Q: The target is a Roadblock/LAMTOR2 domain-containing protein.

Target sequence: MTQSTLSDQIPDPSWVLGPIIEIGVRHALILSADGIVVGASGSLGRDESEGMAAMVSALHGAARAAAVVSLEAPEETPISTITVQLDASGTLMVMPAGGANAFIAASFGTDVPMNIVAHTLARQAKNLGEALMSVPTRSHGPAS

Starting binder: SSTITVAGKTLTLEEAKGEEGRDLLRELAEKLGIPFDEDADYKKQLNNFARQINKKLKEAEKDKSPEALELLAYAIAEIAILFLVFFSS

Backbone model:
């Protein structure tokens, strides 16, 4: 369980989730790799966010097992994105953050373009990963 | 006309959110030894199932049990669609 470490490093998850919510997704979530909620959009109650976090974590594990076989990928190859599209009903997209110690997930309808969600999640995952790696020595100006 | 296919059964979205989806969840819970609280509503049953199957998956990963991982991956795929239909709509 890494919940306390991630929760201590992200005491207010709204700076990660806010930009994702602004593009019109239905639900957004930050979770640990073990499936523990780090932050959730207000559209999810506590039970719903806990269930969604657990399901996303399980889905990631299942997808990895399938990808090793179907893509002939090494067992340790990182997954960059999982997308589940249910016809025209909606889409769930999941991306790793913080070196795959966390995930950001969003569910959205057809009213939000897929490429916009993907860009926004990737940007927020990168921003979260950089914030988690930032220690007080970040006084230099070079882009990382 | 929107339908999904889970465990060889084709369900409409309404059926997936209703008793047919709940019956599938109950059947999978029984097969996996996951407690199924008949007194809870379907949403709570789904949430508990998600938590329990994730826990089982993490244990199978820790134990490096490829047979258990394969079984759980199939069950996760069967239920993930029901879960996402319910919570994404």
């Amino acid at each position: 369980m890494t919940q306390s470490t991630l929760s201590d490093q992200i005491p207010d998850p709204s700076w990660v989730l806010g930009p994702i919510i602004e593009i019109g997704v239905r639900h957004a979530l930050i979770l640990s790799a073990d499936g523990i909620v780090v932050g959730a959009s207000g559209s999810l109650g506590r039970d719903e966010s806990e269930g969604m976090a657990a399901m996303v974590s399980a889905l990631h594990g299942a997808a990895r097992a399938a990808a090793v076989v179907s893509l002939e990928a090494p067992e340790e190859t990182p997954i960059s994105t999982i997308t589940v599209q249910l016809d025209a009903s909606g889409t769930l997209m999941v991306m790793p953050a913080g070196g795959a110690n966390a995930f950001i997930a969003a569910s959205f309808g057809t009213d939000v373009p897929m490429n916009i969600v993907a860009h926004t999640l990737a940007r927020q995952a990168k921003n979260l990963g950089e914030a988690l790696m930032s220690v007080p020595t970040r006084s230099h100006g070079p882009a990382s | 006309s929107s339908t999904i296919t889970v465990a060889g059964k084709t369900l409409t979205l309404e059926e997936a959110k209703g008793e047919e989806g709940r019956d599938l969840l109950r059947e999978l819970a029984e097969k996996l030894g996951i407690p199924f609280d008949e007194d809870a509503d379907y949403k709570k049953q789904l949430n508990n199932f998600a938590r329990q199957i994730n826990k089982k998956l993490k244990e199978a990963e820790k134990d490096k049990s490829p047979e258990a991982l394969e079984l759980l991956a199939y069950a996760i795929a069967e239920i993930a669609i029901l879960f996402l239909v319910f919570f994404s709509s």

A: All structures and binding effects discussed here are computed predictions rather than laboratory measurements.

Q: The first variant combines N47P and L84I. The binder's Asn47, in helix 3, rests on target Gly51, while its Leu84, in helix 4, meets target Val84, Leu86 and Leu92. How does binding shift, if at all?

A: It is predicted to shift sharply downward, so the starting design remains the incumbent, the best so far. No reliable bound arrangement emerges. Proline may disrupt helix 3, but this pair cannot separate the two changes.

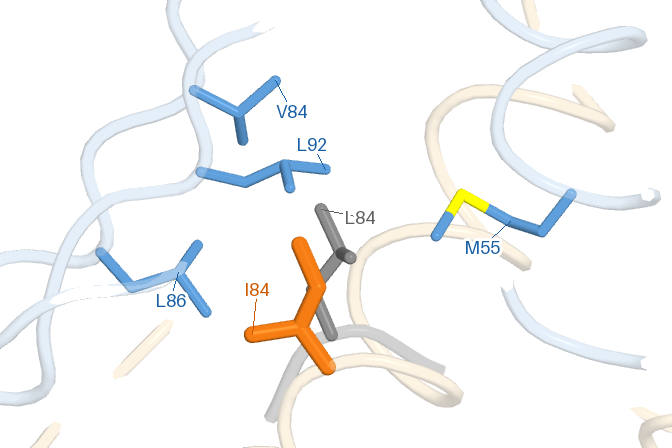
L84I beside target Met55, Val84, Leu86 and Leu92, with the old side chain gray, the new one orange and target residues blue. In every panel, a dashed line is a polar contact in that particular model; the text counts only contacts that most of the models share.

Q: Binder Asn54, in helix 3, hydrogen-bonds to the target's Ser57 and the backbone of its Asp34 and Ala58. Does the N54Y variant hold on more tightly?

A: Seemingly not; its predicted grip loosens greatly, and its placement is uncertain. A bulky tyrosine probably cannot reproduce the small amide's hydrogen bonds.

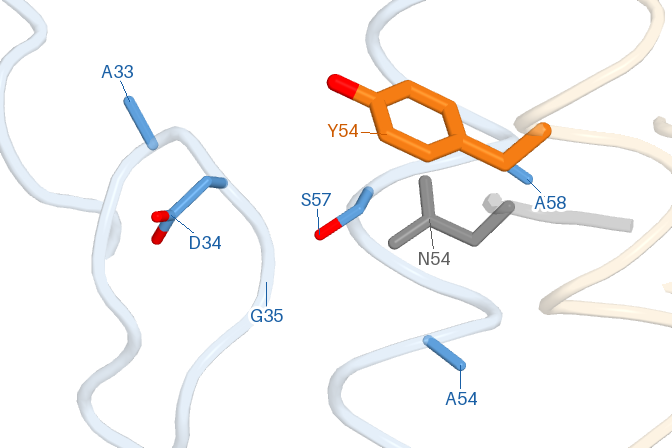
N54Y with target Asp34, Ala54, Ser57 and Ala58.

Q: Binder Glu61, in helix 3, only grazes target Gly61. Tell me whether E61D leaves binding better or worse than the incumbent's.

A: Worse, by prediction, with no dependable binding position. Aspartate keeps the charge on a shorter side chain, and so faint an original contact does not explain the loss.

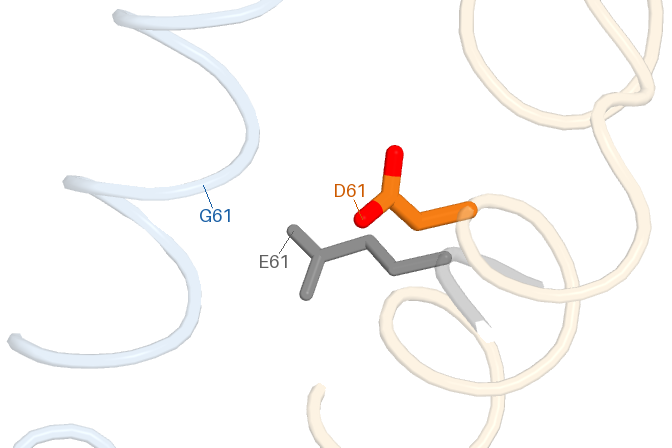
E61D beside target Gly61.

Q: N54T puts threonine in place of the asparagine bonded to target Asp34, Ser57 and Ala58. Can you tell me how binding shifts?

A: It shifts far downward in the prediction, leaving the complex unresolved. Threonine is polar but shorter and branched, which suggests that this site needs asparagine's particular geometry.

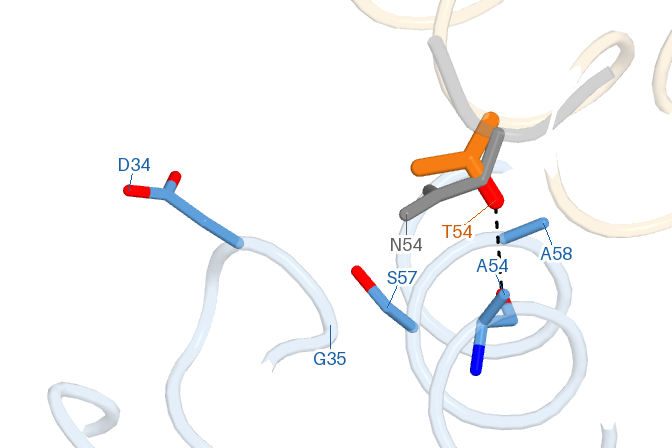
N54T with target Asp34, Ser57 and Ala58.

Q: N54Q alters that same hydrogen-bonding residue, while A80M replaces a helix 4 alanine lying against target Leu59. Does this variant hold on more tightly?

A: Seemingly not; the modelled grip is much looser, and no new contacts can be trusted. Glutamine may carry its amide too far, or methionine may crowd the target helix.

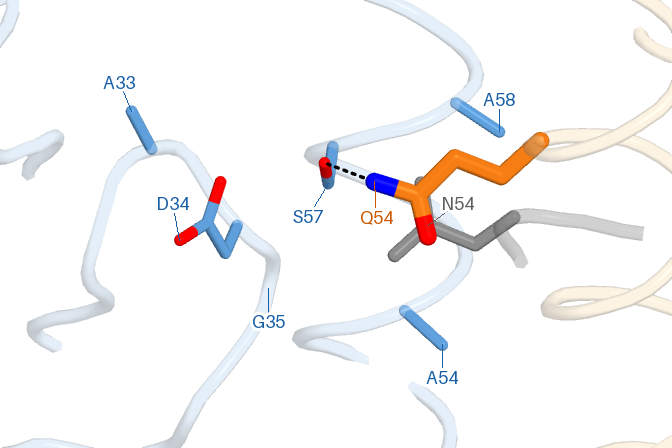
N54Q near target Asp34, Gly35, Ser57 and Ala58.

Q: Take N47P alone, at the binder's contact with target Gly51. Is binding better or worse?

A: Far worse, as computed, and the binder finds no clear seat. Proline lacks the backbone hydrogen a helix needs, so it probably distorts helix 3. This change could account for the earlier paired loss by itself.

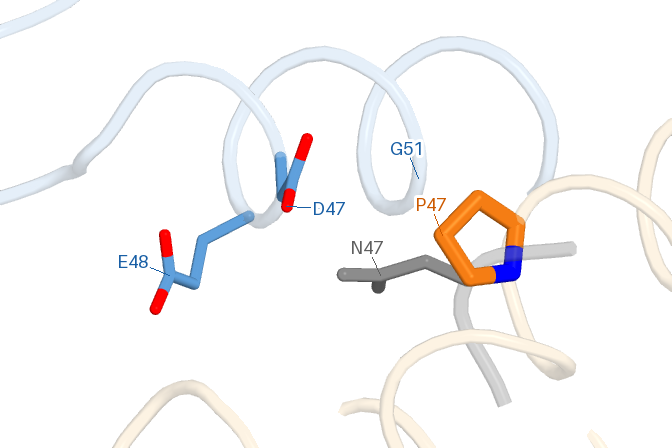
N47P facing target Asp47, Glu48 and Gly51.

Q: Binder Lys58, in helix 3, hydrogen-bonds to target Ser57, and binder Leu84 covers target Val84, Leu86 and Leu92. How does binding shift with K58R and L84Q?

A: Predicted binding shifts steeply downward, without a credible docking position. A polar glutamine on that hydrophobic patch is a plausible cause, though the arginine may contribute.

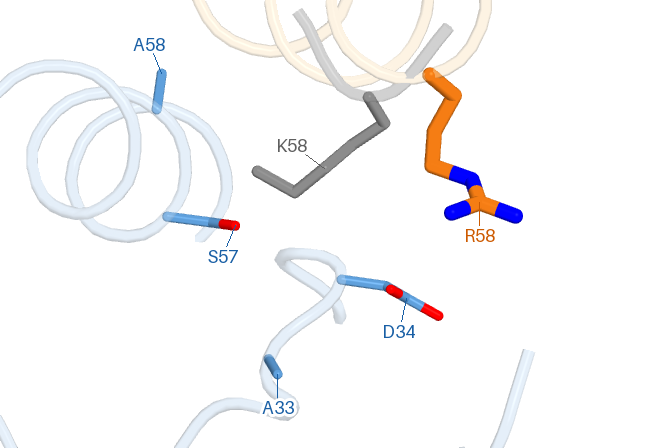
K58R, with the variant laid onto the earlier design's pose, near target Asp34, Ser57 and Ala58.

Q: Binder Leu57, in helix 3, lies against target Ala58 and Gly61. Does the L57F variant hold on more tightly?

A: Seemingly yes; predicted binding improves, and this becomes the incumbent. Phe57 covers target Gly61 and Ala62, and binder Ile79 gains contact with target Met55. Glycine and alanine leave an open stretch of helix surface that probably suits a broad ring.

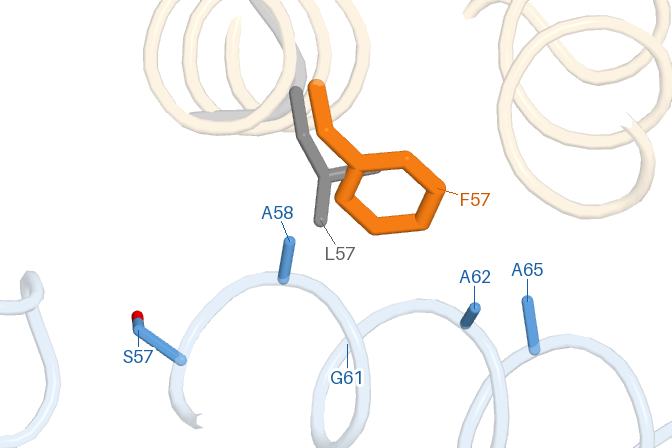
L57F against target Ala58, Gly61, Ala62 and Ala65.

Q: F57L takes that ring off target Gly61 and Ala62, and F83V replaces a helix 4 ring touching target Gly51, Met52 and Met55. Better or worse than the incumbent?

A: Much worse, in the prediction, with no settled arrangement. Both changes shrink hydrophobic side chains and probably leave gaps along the target helix, but their shares are unknown.

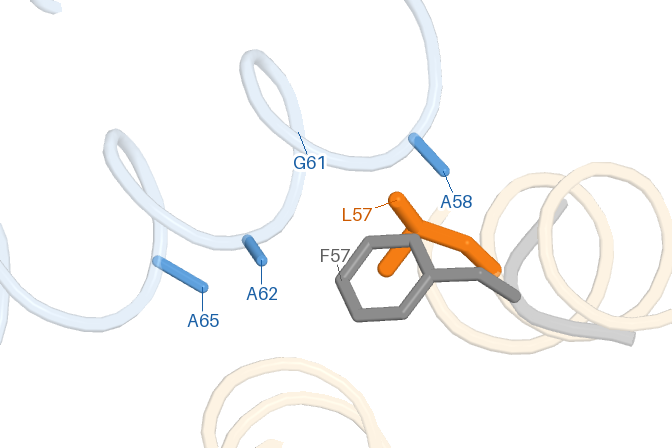
F57L with target Ala58, Gly61 and Ala62.

Q: In binder helix 4, Ile76 meets target Ala58, Leu59 and Ala62, and Leu84 sits on the target's hydrophobic strands. How does binding shift with I76M and L84F?

A: It is expected to shift far downward, and the bound structure is uncertain. Both replacements remain hydrophobic, so shape or size seems to matter at one or both sites.

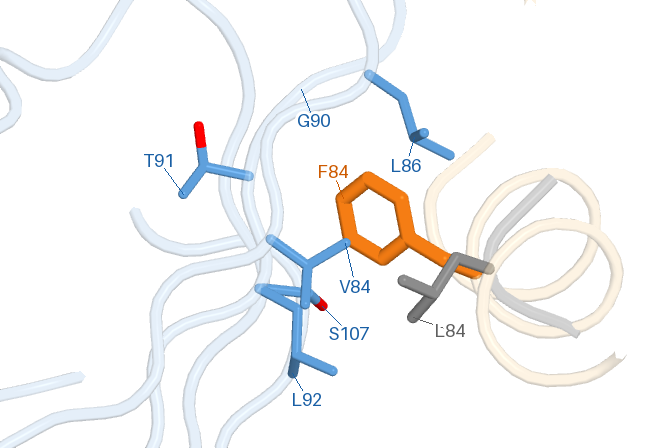
L84F among target Val84, Leu86, Gly90 and Leu92.

Q: Binder Ala50, in helix 3, touches target Met55, and the binder's terminal Ser89 brushes target Arg26. Do A50W and S89Y tighten the hold?

A: Seemingly not; the computed grip weakens greatly, with no convincing fit. Tryptophan may be too large for the space between the helices, although the tyrosine cannot be cleared.

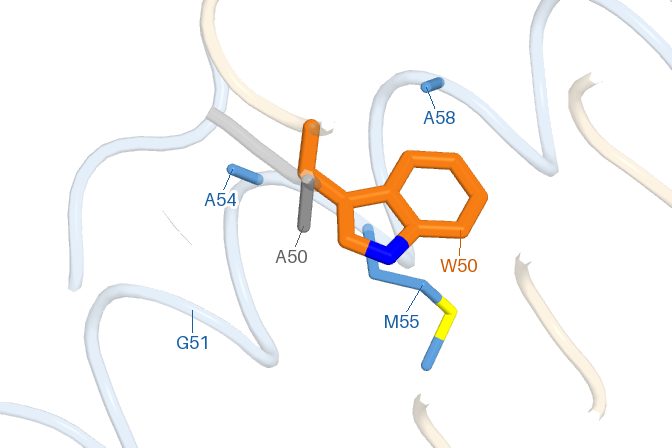
A50W facing target Gly51, Ala54, Met55 and Ala58.

Q: Neither binder Ile4, in strand 1, nor binder Leu69, in helix 4, has a consistent target contact. Do I4V and L69I leave binding better or worse?

A: Better, by prediction, and both join Phe57 in the incumbent. Val4 just reaches target Leu86, and Ile69 skims target Ala65. Such light contacts do not explain the gain, and neither change can be credited alone.

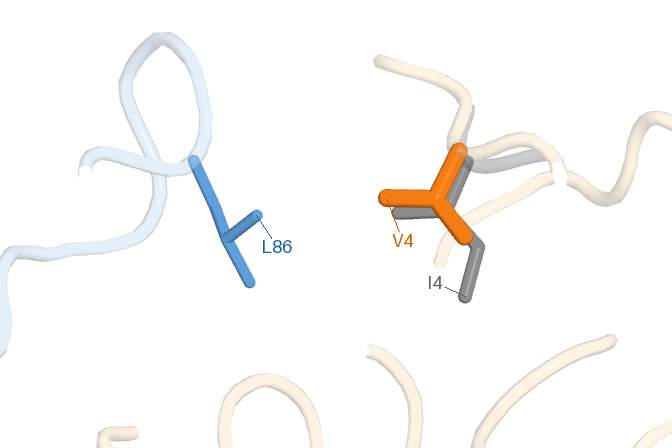
I4V beside target Leu86.

Q: Binder Leu13, in helix 1, now only grazes target Ser89, while binder Leu84 still meets target Val84, Leu86 and Leu92. How does binding shift with L13A and L84I?

A: It shifts upward in the prediction, and both changes carry forward. Ile84 keeps those partners and adds target Gly90 and Thr91, so its branching may suit the strands better. Binder Ser2 gains contact with target Ala88, and binder Asn47 moves its hydrogen bond from the backbone of target Asp47 to the side chain. Backbone bonds from binder Phe87 and Ser88 to target His27 and Arg26 are lost.

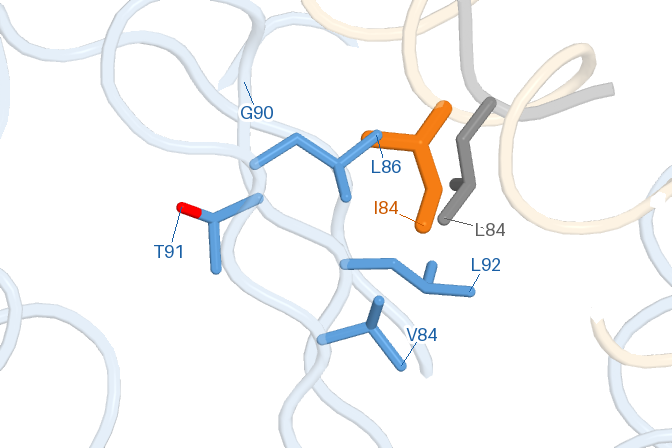
L84I with target Val84, Leu86, Gly90, Thr91 and Leu92.

Q: Binder Asn54 bonds to target Asp34, Ser57 and Ala58, and binder Phe87, in helix 4, leans on target His27, Leu44 and Glu48. Does a variant with N54H and F87R hold on more tightly?

A: Seemingly not; its predicted grip loosens greatly. His54 keeps the bond to target Ser57 but loses those to the target backbone, and binder Lys58 lets go of that serine. Arg87 no longer touches target Leu44. Either the broken polar network or the lost hydrophobic contact could be responsible.

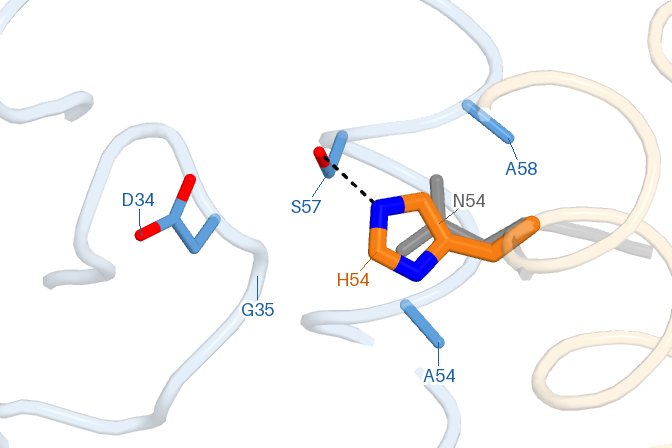
N54H near target Asp34, Ala54, Ser57 and Ala58.

Q: Binder Asn47 hydrogen-bonds to target Asp47. Ser88, in the binder's tail, touches target Gly90 and Phe108 and bonds to the backbone of target Thr91 and Gly109. Do N47H and S88I leave binding better or worse?

A: Worse, as modelled. His47 bonds to the backbone of target Asp47, which loses its salt bridge with binder Arg51. Ile88 contacts target Arg26, Gly90 and Ser107 but gives up serine's hydrogen bonds. Either rearrangement may carry the cost.

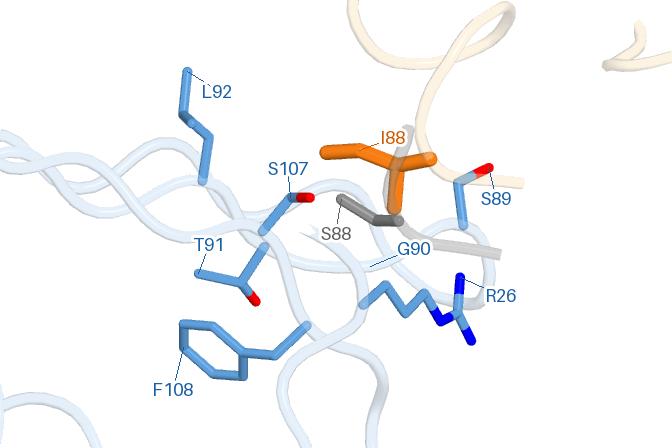
S88I among target Arg26, Gly90, Thr91, Ser107 and Phe108.

Q: I84L restores leucine where the binder's isoleucine meets target Val84, Leu86, Gly90, Thr91 and Leu92. How does binding shift, if at all?

A: It is predicted to shift downward, so Ile84 stays, its benefit now isolated. Leucine touches the same residues, but binder Ser88 trades its bond to target Thr91 for one to target Arg26. Isoleucine may therefore help position the tail.

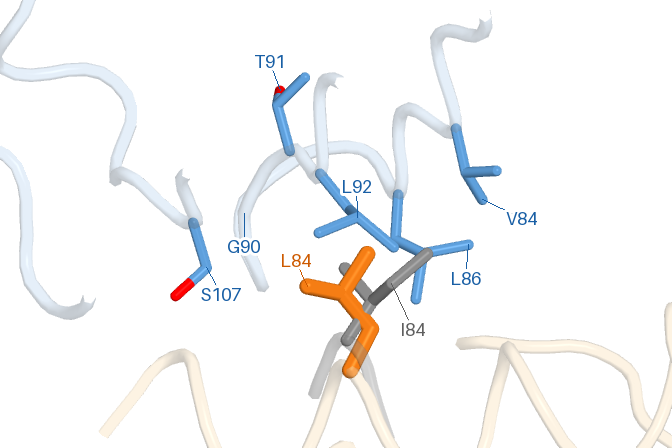
I84L against target Val84, Leu86, Thr91 and Leu92.

Q: S88R alone replaces the serine bonded to target Thr91 and Gly109. Does this variant hold on more tightly?

A: Seemingly not; the computed grip is far looser. Arg88 rests only on target Ser89, without those bonds, and the salt bridge from binder Arg51 to target Asp47 disappears. Like isoleucine, arginine probably cannot fit where the small hydroxyl does.

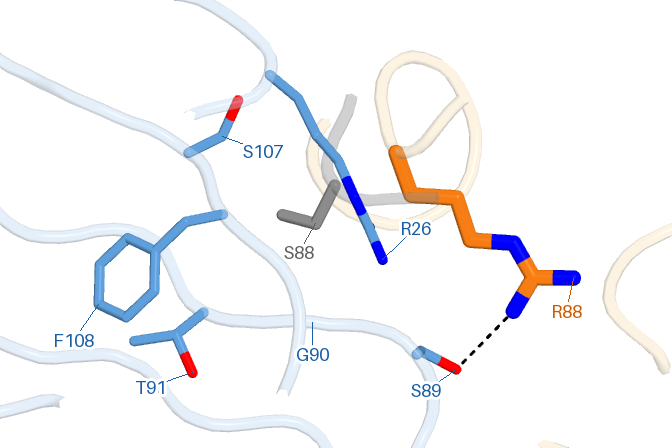
S88R near target Ser89, Gly90, Thr91 and Phe108.

Q: In binder helix 4, Ala73 sits against target Ala62, and Val85 lightly brushes target Leu86 and Ser89. Tell me whether A73L with V85T is better or worse than the incumbent.

A: Far worse for predicted binding. Leu73 now also reaches target Ala65, while Thr85 keeps the same faint contacts. Binder Ile76 loses target Met55, and binder Ile84 loses target Gly90. Leucine may wedge helix 4 away, though threonine's polarity could also matter.

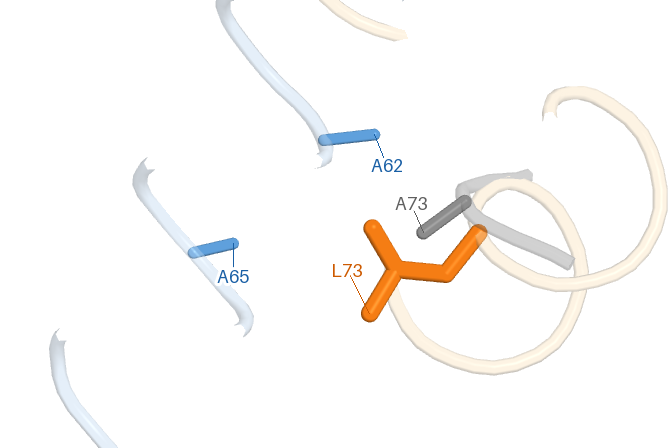
A73L facing target Ala62 and Ala65.

Q: Which design is best overall?

A: The one carrying I4V, L13A, L57F, L69I and L84I. It is predicted to bind far better than the start, with a confidently modelled interface.

Final sequence: SSTVTVAGKTLTAEEAKGEEGRDLLRELAEKLGIPFDEDADYKKQLNNFARQINKKFKEAEKDKSPEAIELLAYAIAEIAILFIVFFSS

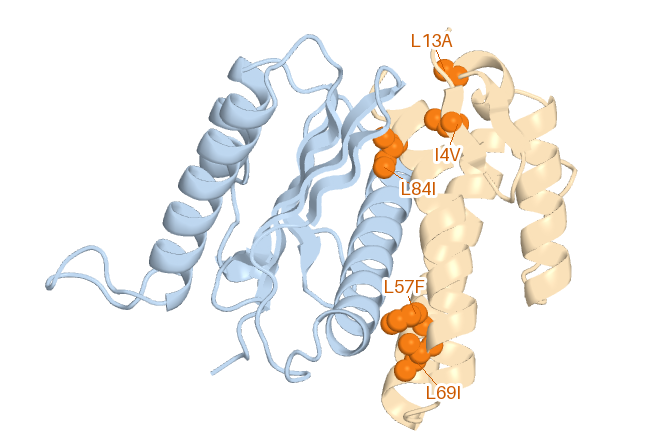
The whole final complex, with the target pale blue, the binder pale orange and side chains that differ from the start as orange spheres.

Q: What does this target want from a binder?

A: The predictions favor a closely fitted hydrophobic face on binder helices 3 and 4. That means Phe57 over the target's small Gly61 and Ala62, binder Ile76 and Phe83 around target Met55, and isoleucine rather than leucine at binder position 84 against the target's strands. They also favor compact polar residues that reach the target backbone, namely the binder's Asn54 and Ser88.

They disfavor proline at binder position 47, aspartate at 61, and every replacement tried at 54 and 88. On the weaker evidence of paired changes, they also favor keeping the binder's Phe87 and its small alanines at 50, 73 and 80, and avoiding polar or aromatic side chains at 84.